Side-chain changes at an antibody interface with an Asp23/Gls24 family protein

The surface covered by the antibody Fv comprised a helical face and the adjoining loops of its target, an Asp23/Gls24 family envelope stress response protein from Clostridia. All structures and binding effects described here were predicted by computation, and none was measured.

Target sequence: MKIMLKKLMKNRNKNRNRKTEKMWKVMNLSDIQGKFEISNDVLISLVSHVLDEIEGLQPGTSSGFARWGRKSIRVKQEDQGVIVEVRVIADYGVAIHKAAEEAVEKISSKIQEITGLKVSEIRIKVEGVNYE

Starting design: VH: DVQLQESGPSLVKPSQTLSLTCSVTGDSISRRDWSWIRKFPGNRLEYMGYVSKNGNTFYNPSLKSRISITRDTSKNQYYLDLNSVTTEDTATYYCANGKLKYWGQGTLVTVSA VL: DIVLTQSPATLSVTPGNSVSLSCRASQSVYVLLHWYQQKSHESPRLLIKFILNRESGIPSRFSGSGSGTDFTLSINSVETEDFGMYFCQQSETDPYTFGGGTKLEIK

The two are predicted to dock like this:
């Protein structure tokens, strides 16, 4: 079961040593108030799929056969929005800045479209280039 | 649009080497990873291995040292060699890209005396 | 090797009804769980990647859920074209492994 964190950032910052409060996104459905949360695994699944379709980038933490996952993708959910960090290796001859721009645009769009969460920052860390 | 096509013998005798070719169109094989998968009678799928765009290989340990995957970038083809086959190697063999999105039609290889 | 156990082995359904297919992994595969359809005399067709992401051209009646070790493929309002075999596949650990499959057949 996925647990959505309530946006109690002010209280969480002041009471960090006690326990982490869960944050929820509030939805209004007619006369009732609904709540949901999005797990980091869902966000990592969405990001993994986007990156898997982008030409010229590979996961930066894998050896041998490339695979996207939590070792190459980190996600944090903050009051200002979702922060995504991705570690990549670029293929030889790829226009890295263009591939990175495509990644940022598609990750932001996918997360916002599917979850409704705001994306505040996407970091693409190019850790190397594959040589032929 | 990427297309893959397996070719090779449909009947191989025990102890011989099974050799298959995968011909790729719509993409350069030097730019991607490429895989071999087989499906046994009874619907069990087994991932056999890959050759990477850098020329590196991975082979399923279940095949021990019997498997070799090679490529010829000038022909845009890659190959499966499986040595010392037995009747237990009877299967439909598929080539596919490394992400297992694009698959060939499959070719049935029967190992029989 | 990571073992993927699919259940049930066979699912008989009348078109229009909804079904759920189970895949259970012997250890966590995190988000690296994918679903395939294979109809008779065809090659496998990728349906869903990374638990929940439908591939382009896959009807919205297909959906995936789960996490870690327990995964589900759901088909809402099964159509006659949906009959065939369904396989889960993990890419977390080499070698990649497939589940034993679920046969979806007309009731």
């Amino acid at each position: 079961m996925k647990i959505m964190l309530k946006k109690l950032m002010k209280n969480r910052n002041k009471n960090r040593n006690r326990k982490t409060e869960k944050m929820w996104k509030v939805m209004n459905l007619s006369d009732i108030q609904g709540k949901f949360e999005i797990s980091n695994d869902v966000l990592i699944s969405l990001v993994s799929h986007v990156l898997d379709e982008i030409e010229g980038l590979q996961p930066g933490t894998s050896s041998g056969f490339a695979r996207w996952g939590r070792k190459s993708i980190r996600v944090k959910q903050e009051d200002q929005g979702v922060i995504v960090e991705v570690r990549v290796i670029a293929d030889y001859g790829v226009a890295i800045h263009k591939a990175a721009e495509e990644a940022v645009e598609k990750i932001s769009s996918k997360i916002q479209e599917i979850t409704g969460l705001k994306v505040s920052e996407i970091r693409i860390k190019v850790e190397g280039v594959n040589y032929e | 649009d990427v297309q893959l096509q397996e070719s090779g013998p449909s009947l191989v005798k025990p102890s011989q080497t099974l050799s298959l070719t995968c011909s790729v169109t719509g993409d350069s094989i030097s730019r991607r990873d490429w895989s071999w998968i087989r499906k046994f009678p009874g619907n069990r799928l087994e991932y056999m291995g890959y050759v990477s765009k850098n020329g590196n290989t991975f082979y399923n340990p279940s095949l021990k040292s019997r498997i070799s995957i090679t490529r010829d970038t000038s022909k845009n083809q890659y190959y499966l060699d499986l040595n010392s086959v037995t009747t237990e190697d009877t299967a439909t063999y598929y080539c596919a890209n490394g992400k297992l999105k694009y698959w060939g039609q499959g070719t049935l290889v029967t190992v029989s005396a | 090797d990571i073992v993927l156990t699919q259940s049930p082995a066979t699912l008989s359904v009348t078109p229009g009804n909804s079904v759920s297919l189970s895949c259970r992994a012997s250890q966590s595969v995190y988000v690296l769980l994918h679903w395939y359809q294979q109809k008779s005399h065809e090659s496998p067709r990728l349906l869903i990647k990374f638990i929940l992401n439908r591939e382009s051209g896959i009807p919205s009646r297909f959906s995936g859920s789960g996490s870690g070790t327990d995964f589900t493929l759901s088909i809402n309002s099964v159509e006659t074209e949906d009959f065939g075999m369904y396989f889960c596949q993990q890419s977390e650990t080499d070698p990649y492994t497939f589940g034993g499959g679920t046969k979806l057949e007309i009731k």

Heavy- and light-chain residues carry the prefixes H: and L:, target residues carry none, and numbering is sequential along each chain. The helix presented Asp41 to Glu53, and the loops Glu55 and Gly64 to Lys71. Each variant was compared with the template, the best design up to that point.

Variant 1. The change L:Tyr96→Leu replaced a CDR-L3 ring that rested against Phe65. The variant outperformed the starting design in silico and became the template. Leucine kept the contact, suggesting that a smaller aliphatic group suited this hydrophobic partner.

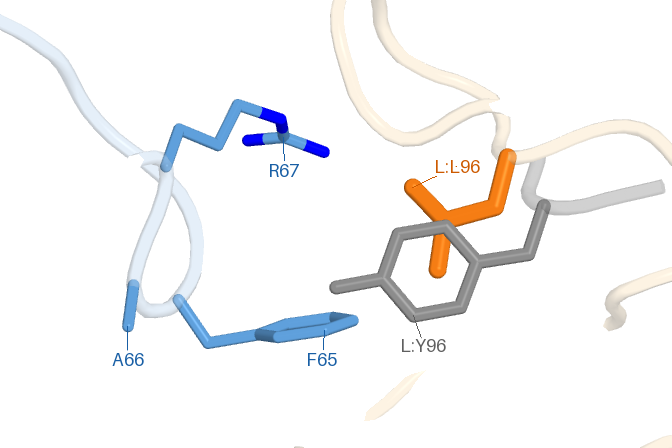
L:Tyr96→Leu beside Phe65, Ala66 and Arg67, with the old side chain gray, the new one orange and target residues blue. Here and below, any dashes link polar atoms that lie close in one sampled model; the text follows the consensus of the predictions, so the two can differ.

Variant 2. L:Ser91→Glu altered a CDR-L3 residue with a backbone hydrogen bond to Arg67. By the score, the result was inferior. Glutamate kept the bond and added packing and a salt bridge with Arg67, but L:Lys49 lost its packing against His49. The longer side chain may have disturbed the wider fit.

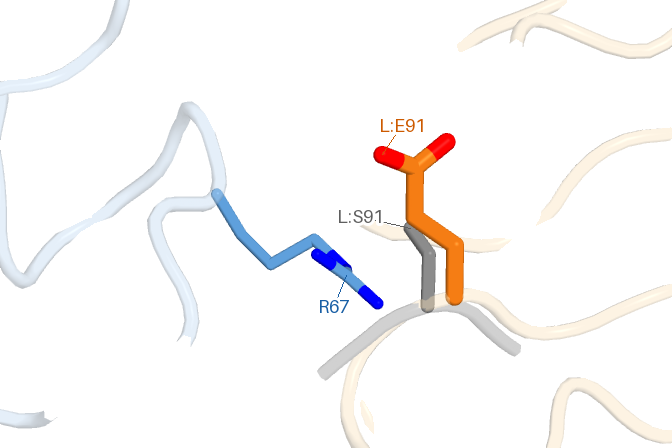
L:Ser91→Glu beside Arg67.

Variant 3. In CDR-L1, L:Tyr30→Pro removed a ring that lay against Arg70 and hydrogen-bonded to it. This variant underperformed by a wide margin in silico, and no reliable binding mode emerged. Proline offered no aromatic face to the arginine and may also have distorted the loop.

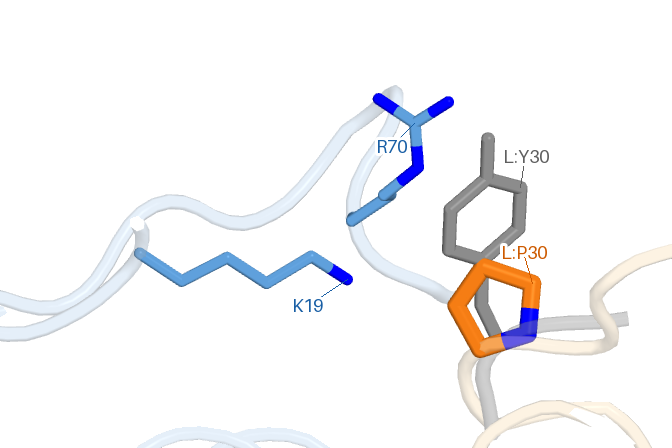
L:Tyr30→Pro laid onto the template's pose, with Lys19 and Arg70.

Variant 4. L:Leu32→Ile exchanged a CDR-L1 side chain touching Arg67 for its isomer. It underperformed the template in silico. Isoleucine met Gly69 instead, while L:Ser91 settled against Arg67 and L:Lys49 paired with Glu53. These gains did not explain the decline, though branching near the backbone may have fitted poorly.

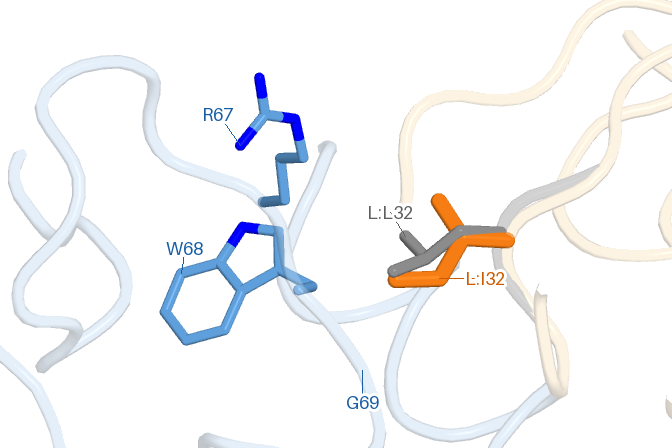
L:Leu32→Ile with Arg67, Trp68 and Gly69.

Variant 5. H:Gly98→Ile, L:Arg54→Tyr, L:Asp94→Tyr and L:Leu96→Asn were combined. The first two positions had grazed Phe65 and His49, respectively; L:Asp94 had formed a salt bridge with Arg67, and L:Leu96 had contacted Phe65. The combination was far inferior by the score and could not be placed with confidence. Added bulk and polarity around Phe65 were possible causes.

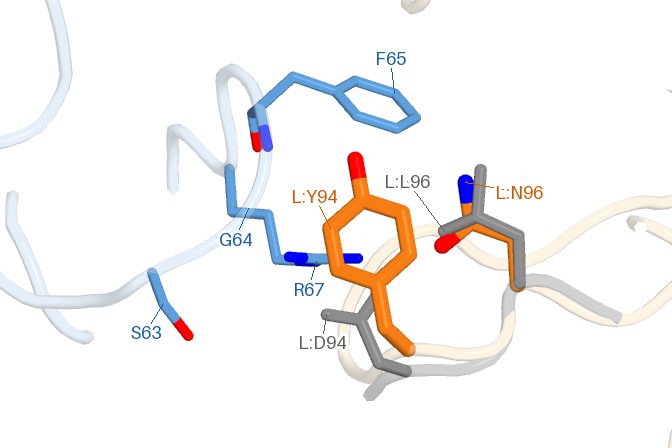
L:Asp94→Tyr and L:Leu96→Asn laid onto the template's pose, with Gly64, Phe65 and Arg67.

Variant 6. H:Gly98→Arg, L:Val31→Ile, L:Ile51→Ala and L:Glu55→Thr were made together. H:Gly98 had brushed Phe65, L:Val31 had rested on Ile44, L:Ile51 had skimmed Ser45, and L:Glu55 had hydrogen-bonded to His49 near the like-charged Glu53. In silico the variant underperformed severely, leaving its position on the target uncertain. As in variant 5, a large residue had replaced H:Gly98, which hinted at limited room without proving it.

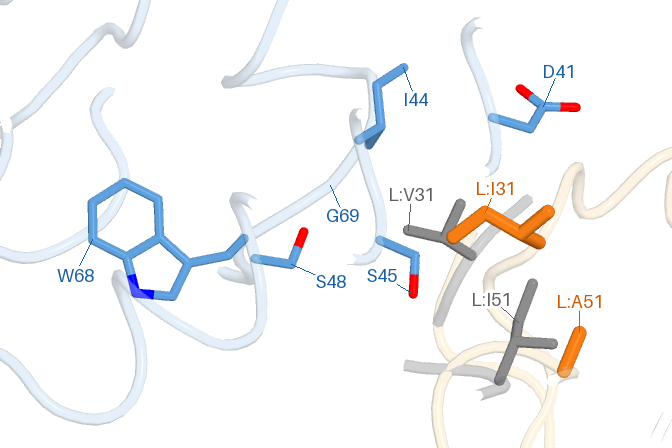
L:Val31→Ile and L:Ile51→Ala with Asp41, Ile44, Ser45 and Trp68.

Variant 7. The changes were H:Phe58→Tyr, L:Arg54→Pro, L:Glu55→Val and L:Ser91→Gly. H:Phe58 had no lasting contact, L:Arg54 grazed His49, L:Glu55 bonded to His49 near Glu53, and L:Ser91 bonded through its backbone to Arg67. Superior by the score, this variant became the template with all four changes. Glycine kept the backbone bond and proline still grazed His49, while H:Tyr58 and L:Val55 made no stable contact. Elsewhere H:Lys101 paired with Glu53, H:Lys53 bonded to Gln58 and L:Lys49 lay against Asp52. Removing an acid near Glu53 plausibly relieved repulsion, although no change was tested alone.

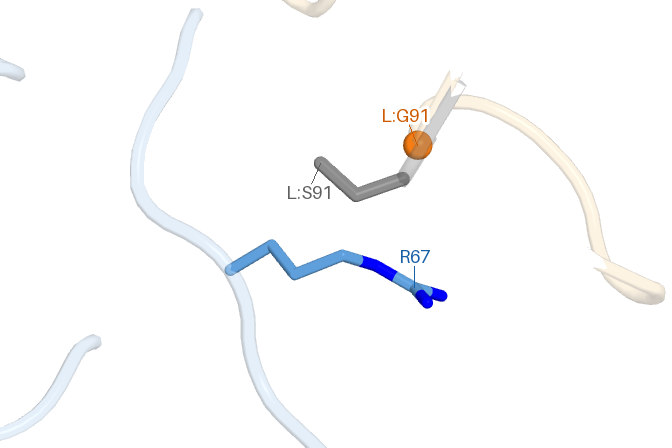
L:Ser91→Gly beside Arg67.

Variant 8. L:Tyr30→His changed the ring lying against Arg70. The variant was level with the template in silico and was not retained. Histidine preserved the packing, which, together with variant 3, suggested that either flat ring could serve.

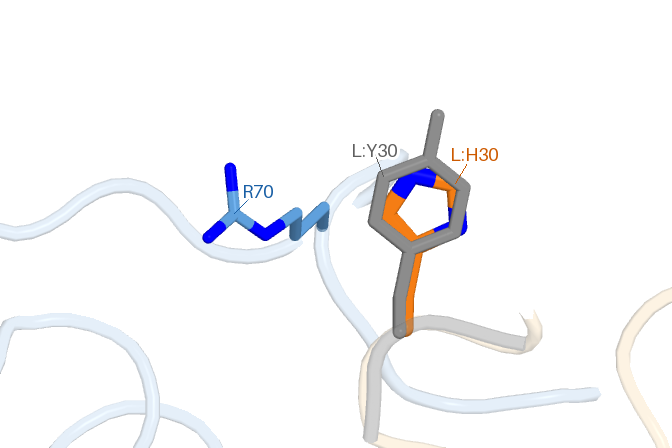
L:Tyr30→His beside Arg70.

Variant 9. H:Lys99→Thr, L:Leu32→Pro and L:Lys49→Arg were introduced jointly. In CDR-H3, H:Lys99 had held Asp52 by packing, a salt bridge and a hydrogen bond to its backbone. L:Leu32 had brushed Arg67 and Trp68, and the framework residue L:Lys49 had touched His49 and paired with Asp52 and Glu53. The outcome was markedly inferior by the score. Threonine scarcely reached Asp52, proline only grazed Trp68, and arginine kept both salt bridges but left His49. Contacts with Glu55, Gln58 and Asp41 also vanished. Losing a positive charge at Asp52 probably contributed.

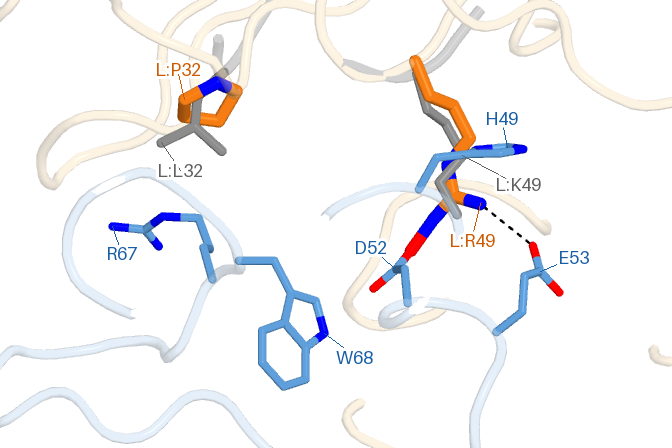
L:Lys49→Arg and L:Leu32→Pro with His49, Asp52, Glu53, Arg67 and Trp68.

Variant 10. H:Arg32→His and L:Asp94→Leu replaced the salt-bridge partners of Glu55 and Arg67, respectively, and L:Leu32→Phe enlarged the residue skirting Arg67 and Trp68. The variant underperformed in silico. Neither histidine nor the new leucine held a contact, whereas phenylalanine lay along Arg67, Trp68 and Gly69. The binder shifted: L:Leu96 gained packing on Phe65, but H:Asp33 left Phe65, H:Lys53 left Gln58 and L:Phe50 left Trp68. Both the lost charge pairs and the bulky ring could have been responsible.

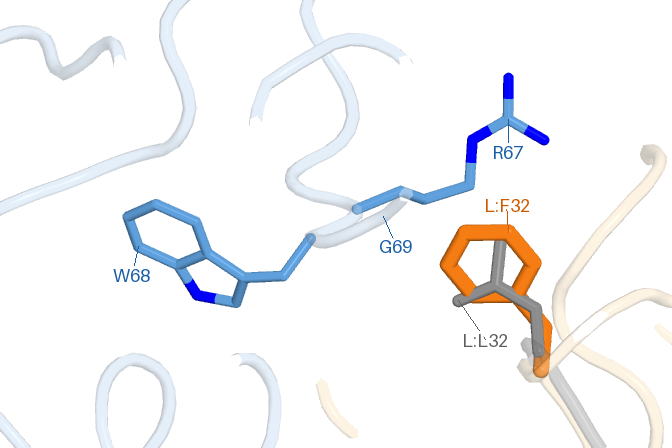
L:Leu32→Phe with Arg67, Trp68 and Gly69.

Variant 11. H:Arg32→Tyr, H:Lys101→Asn and L:Asp94→Gln neutralized the residues paired with Glu55, Glu53 and Arg67, in that order. By the score this design was greatly inferior, and its docking was unresolved. Removing these charge pairs together may have left too little to orient the binder.

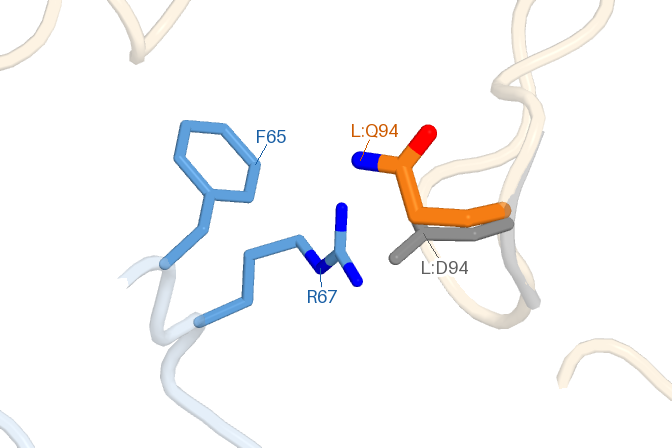
L:Asp94→Gln laid onto the template's pose, with Phe65 and Arg67.

Variant 12. H:Arg32→Leu, at the partner of Glu55, accompanied L:Phe50→Leu, L:Ile51→Asp and L:Pro54→Val in CDR-L2. L:Phe50 had spanned Ser45, Ser48, His49, Asp52 and Trp68, while the other two had only skimmed Ser45 and His49. The variant underperformed heavily in silico, with no dependable complex. Loss of the broad ring was a likely contributor, though it was not isolated.

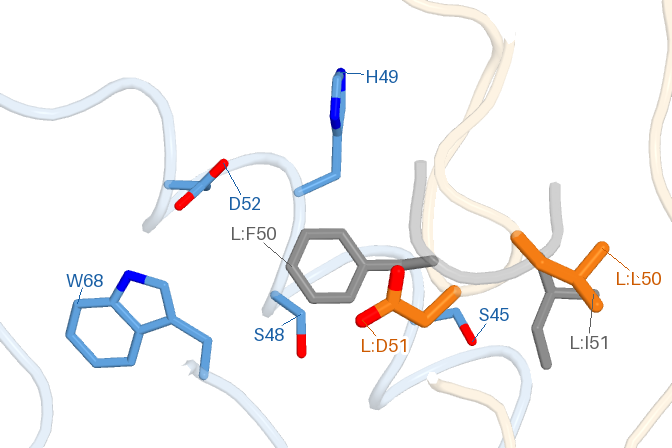
L:Phe50→Leu and L:Ile51→Asp laid onto the template's pose, with Ser45, Ser48, His49, Asp52 and Trp68.

Variant 13. L:Leu32→Tyr alone replaced the side chain that lightly touched Arg67 and Trp68. It proved inferior by the score. Tyrosine lay against Trp68 and Gly69 and bonded to the Gly69 backbone, but L:Phe50 lost Trp68, as in variant 10. A large ring here appeared to compete with L:Phe50.

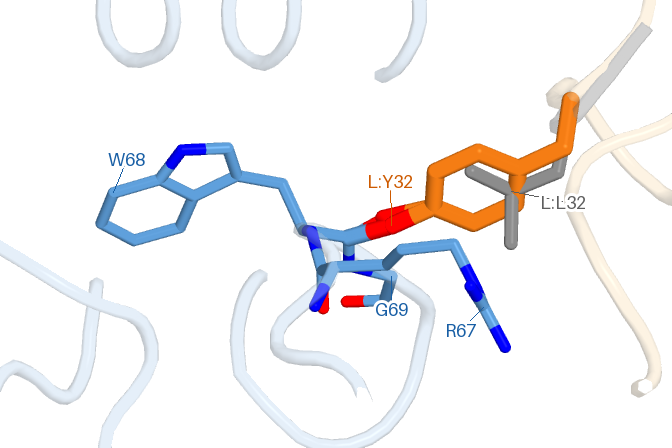
L:Leu32→Tyr with Arg67, Trp68 and Gly69.

Variant 14. H:Lys53→Ser, L:Leu32→Asn and L:Asp94→Leu were combined. The CDR-H2 lysine had engaged Gln58 and Asp91, the leucine had grazed Arg67 and Trp68, and the aspartate had paired with Arg67. The variant outperformed the template in silico and replaced it. Serine made no lasting contact, asparagine bonded to the Trp68 backbone, and L:Leu94 joined L:Leu96 against Phe65. L:Glu92 took up Arg67 through a salt bridge and a backbone bond, as L:Gly91 and L:Leu96 released that residue and H:Asp33 left Phe65. The arrangement seemed to give each loop residue a suitable partner without displacing L:Phe50, but the credit could not be divided.

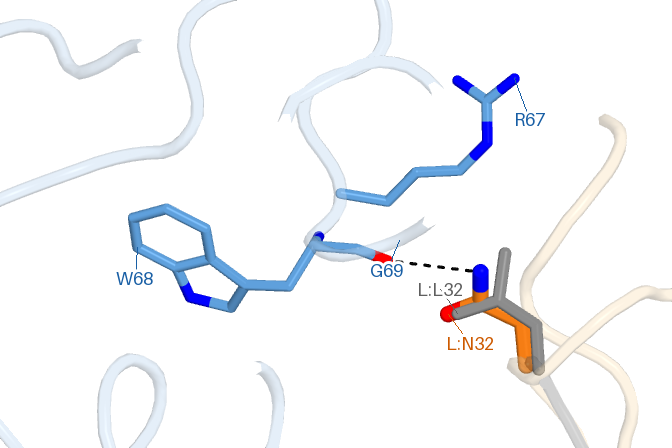
L:Leu32→Asn with Arg67, Trp68 and Gly69.

Variant 15. L:Val31→Ser, L:Lys49→Asn and L:Phe50→Asn put small polar residues opposite the helix. Valine had covered Ile44 and Ser45, lysine His49, Asp52 and Glu53, and phenylalanine the patch from Ser45 to Asp52, with Trp68. The result was far inferior by the score and lacked a credible binding mode, probably because nonpolar packing and charge pairing were removed at once.

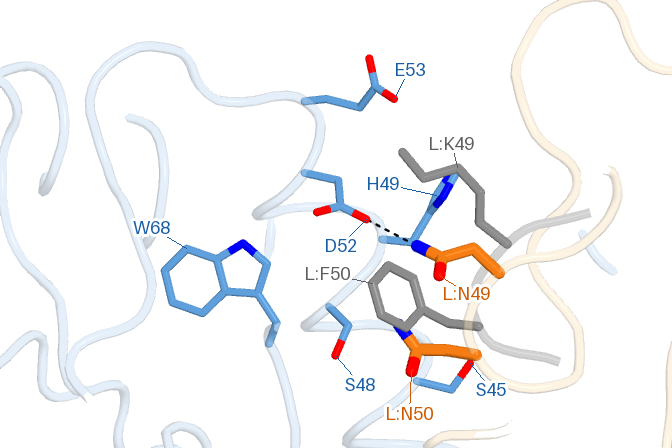
L:Phe50→Asn and L:Lys49→Asn with Ser45, His49, Asp52, Glu53 and Trp68.

Variant 16. H:Ser53→Ala altered a position without stable contact, while L:Leu94→Ile and L:Leu96→His replaced both leucines on Phe65. In silico, the variant underperformed. Both new light-chain residues still met Phe65, but L:Glu92 lost its bonds to Arg67, suggesting that side-chain shape here influenced how CDR-L3 sat.

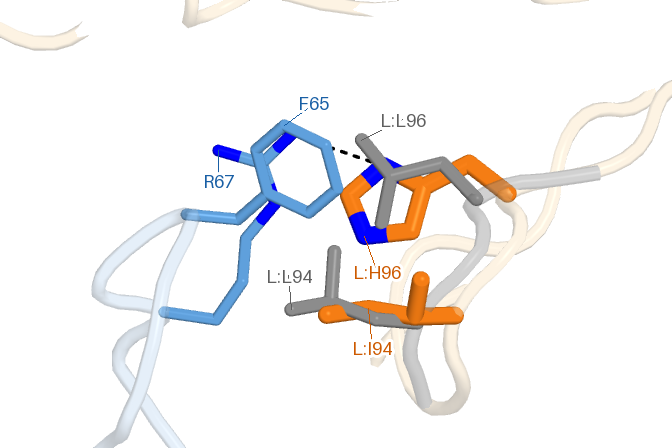
L:Leu96→His and L:Leu94→Ile with Phe65 and Arg67.

Variant 17. The changes were H:Arg32→Ile, L:Leu52→Pro, L:Gly91→Ala and L:Leu96→Asn. Arginine had paired with Glu55, L:Leu52 had covered Val42, Ser45 and Leu46, glycine had brushed Phe65 and Arg67, and L:Leu96 had rested on Phe65. The variant underperformed sharply in silico, and no trustworthy placement was found. Simultaneous disruption at the helix and the loops was a plausible cause.

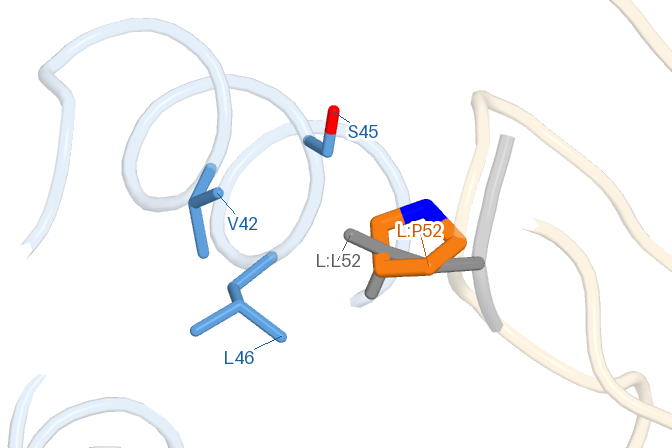
L:Leu52→Pro laid onto the template's pose, with Val42, Ser45 and Leu46.

Variant 14 was the best design overall, far superior to the start by the score and with a confidently predicted interface. It carried H:Ser53, H:Tyr58, L:Asn32, L:Pro54, L:Val55, L:Gly91, L:Leu94 and L:Leu96.

Final design: VH: DVQLQESGPSLVKPSQTLSLTCSVTGDSISRRDWSWIRKFPGNRLEYMGYVSSNGNTYYNPSLKSRISITRDTSKNQYYLDLNSVTTEDTATYYCANGKLKYWGQGTLVTVSA VL: DIVLTQSPATLSVTPGNSVSLSCRASQSVYVNLHWYQQKSHESPRLLIKFILNPVSGIPSRFSGSGSGTDFTLSINSVETEDFGMYFCQQGETLPLTFGGGTKLEIK

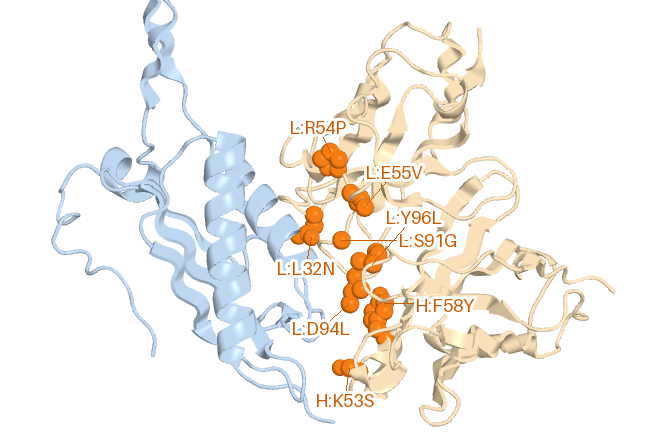
The final complex, with the target pale blue, the binder pale orange and side chains differing from the start as orange spheres.

On the helix, the predictions favored a broad ring at L:50 and aliphatic residues at L:31 and L:52, with L:Asn53 bonding to the Ser45 backbone. The acidic patch of Asp52, Glu53 and Glu55 was best met by positive charges at L:49, H:99 and H:32, with no acid at L:55. Along the loop, they favored leucines at L:94 and L:96 for Phe65, glutamate at L:92 for Arg67, a compact hydrogen-bonding residue at L:32 for the Trp68 backbone, and a flat ring at L:30 for Arg70. Several of these preferences rested on combined changes or retained contacts and remained tentative.

The predictions disfavored proline at L:30, isoleucine or large rings at L:32, glutamate at L:91 and, less certainly, bulk at H:98 or removal of the basic residues facing the acidic patch. Additional contacts did not ensure stronger predicted binding, particularly when they came at the expense of those made by L:Lys49 or L:Phe50.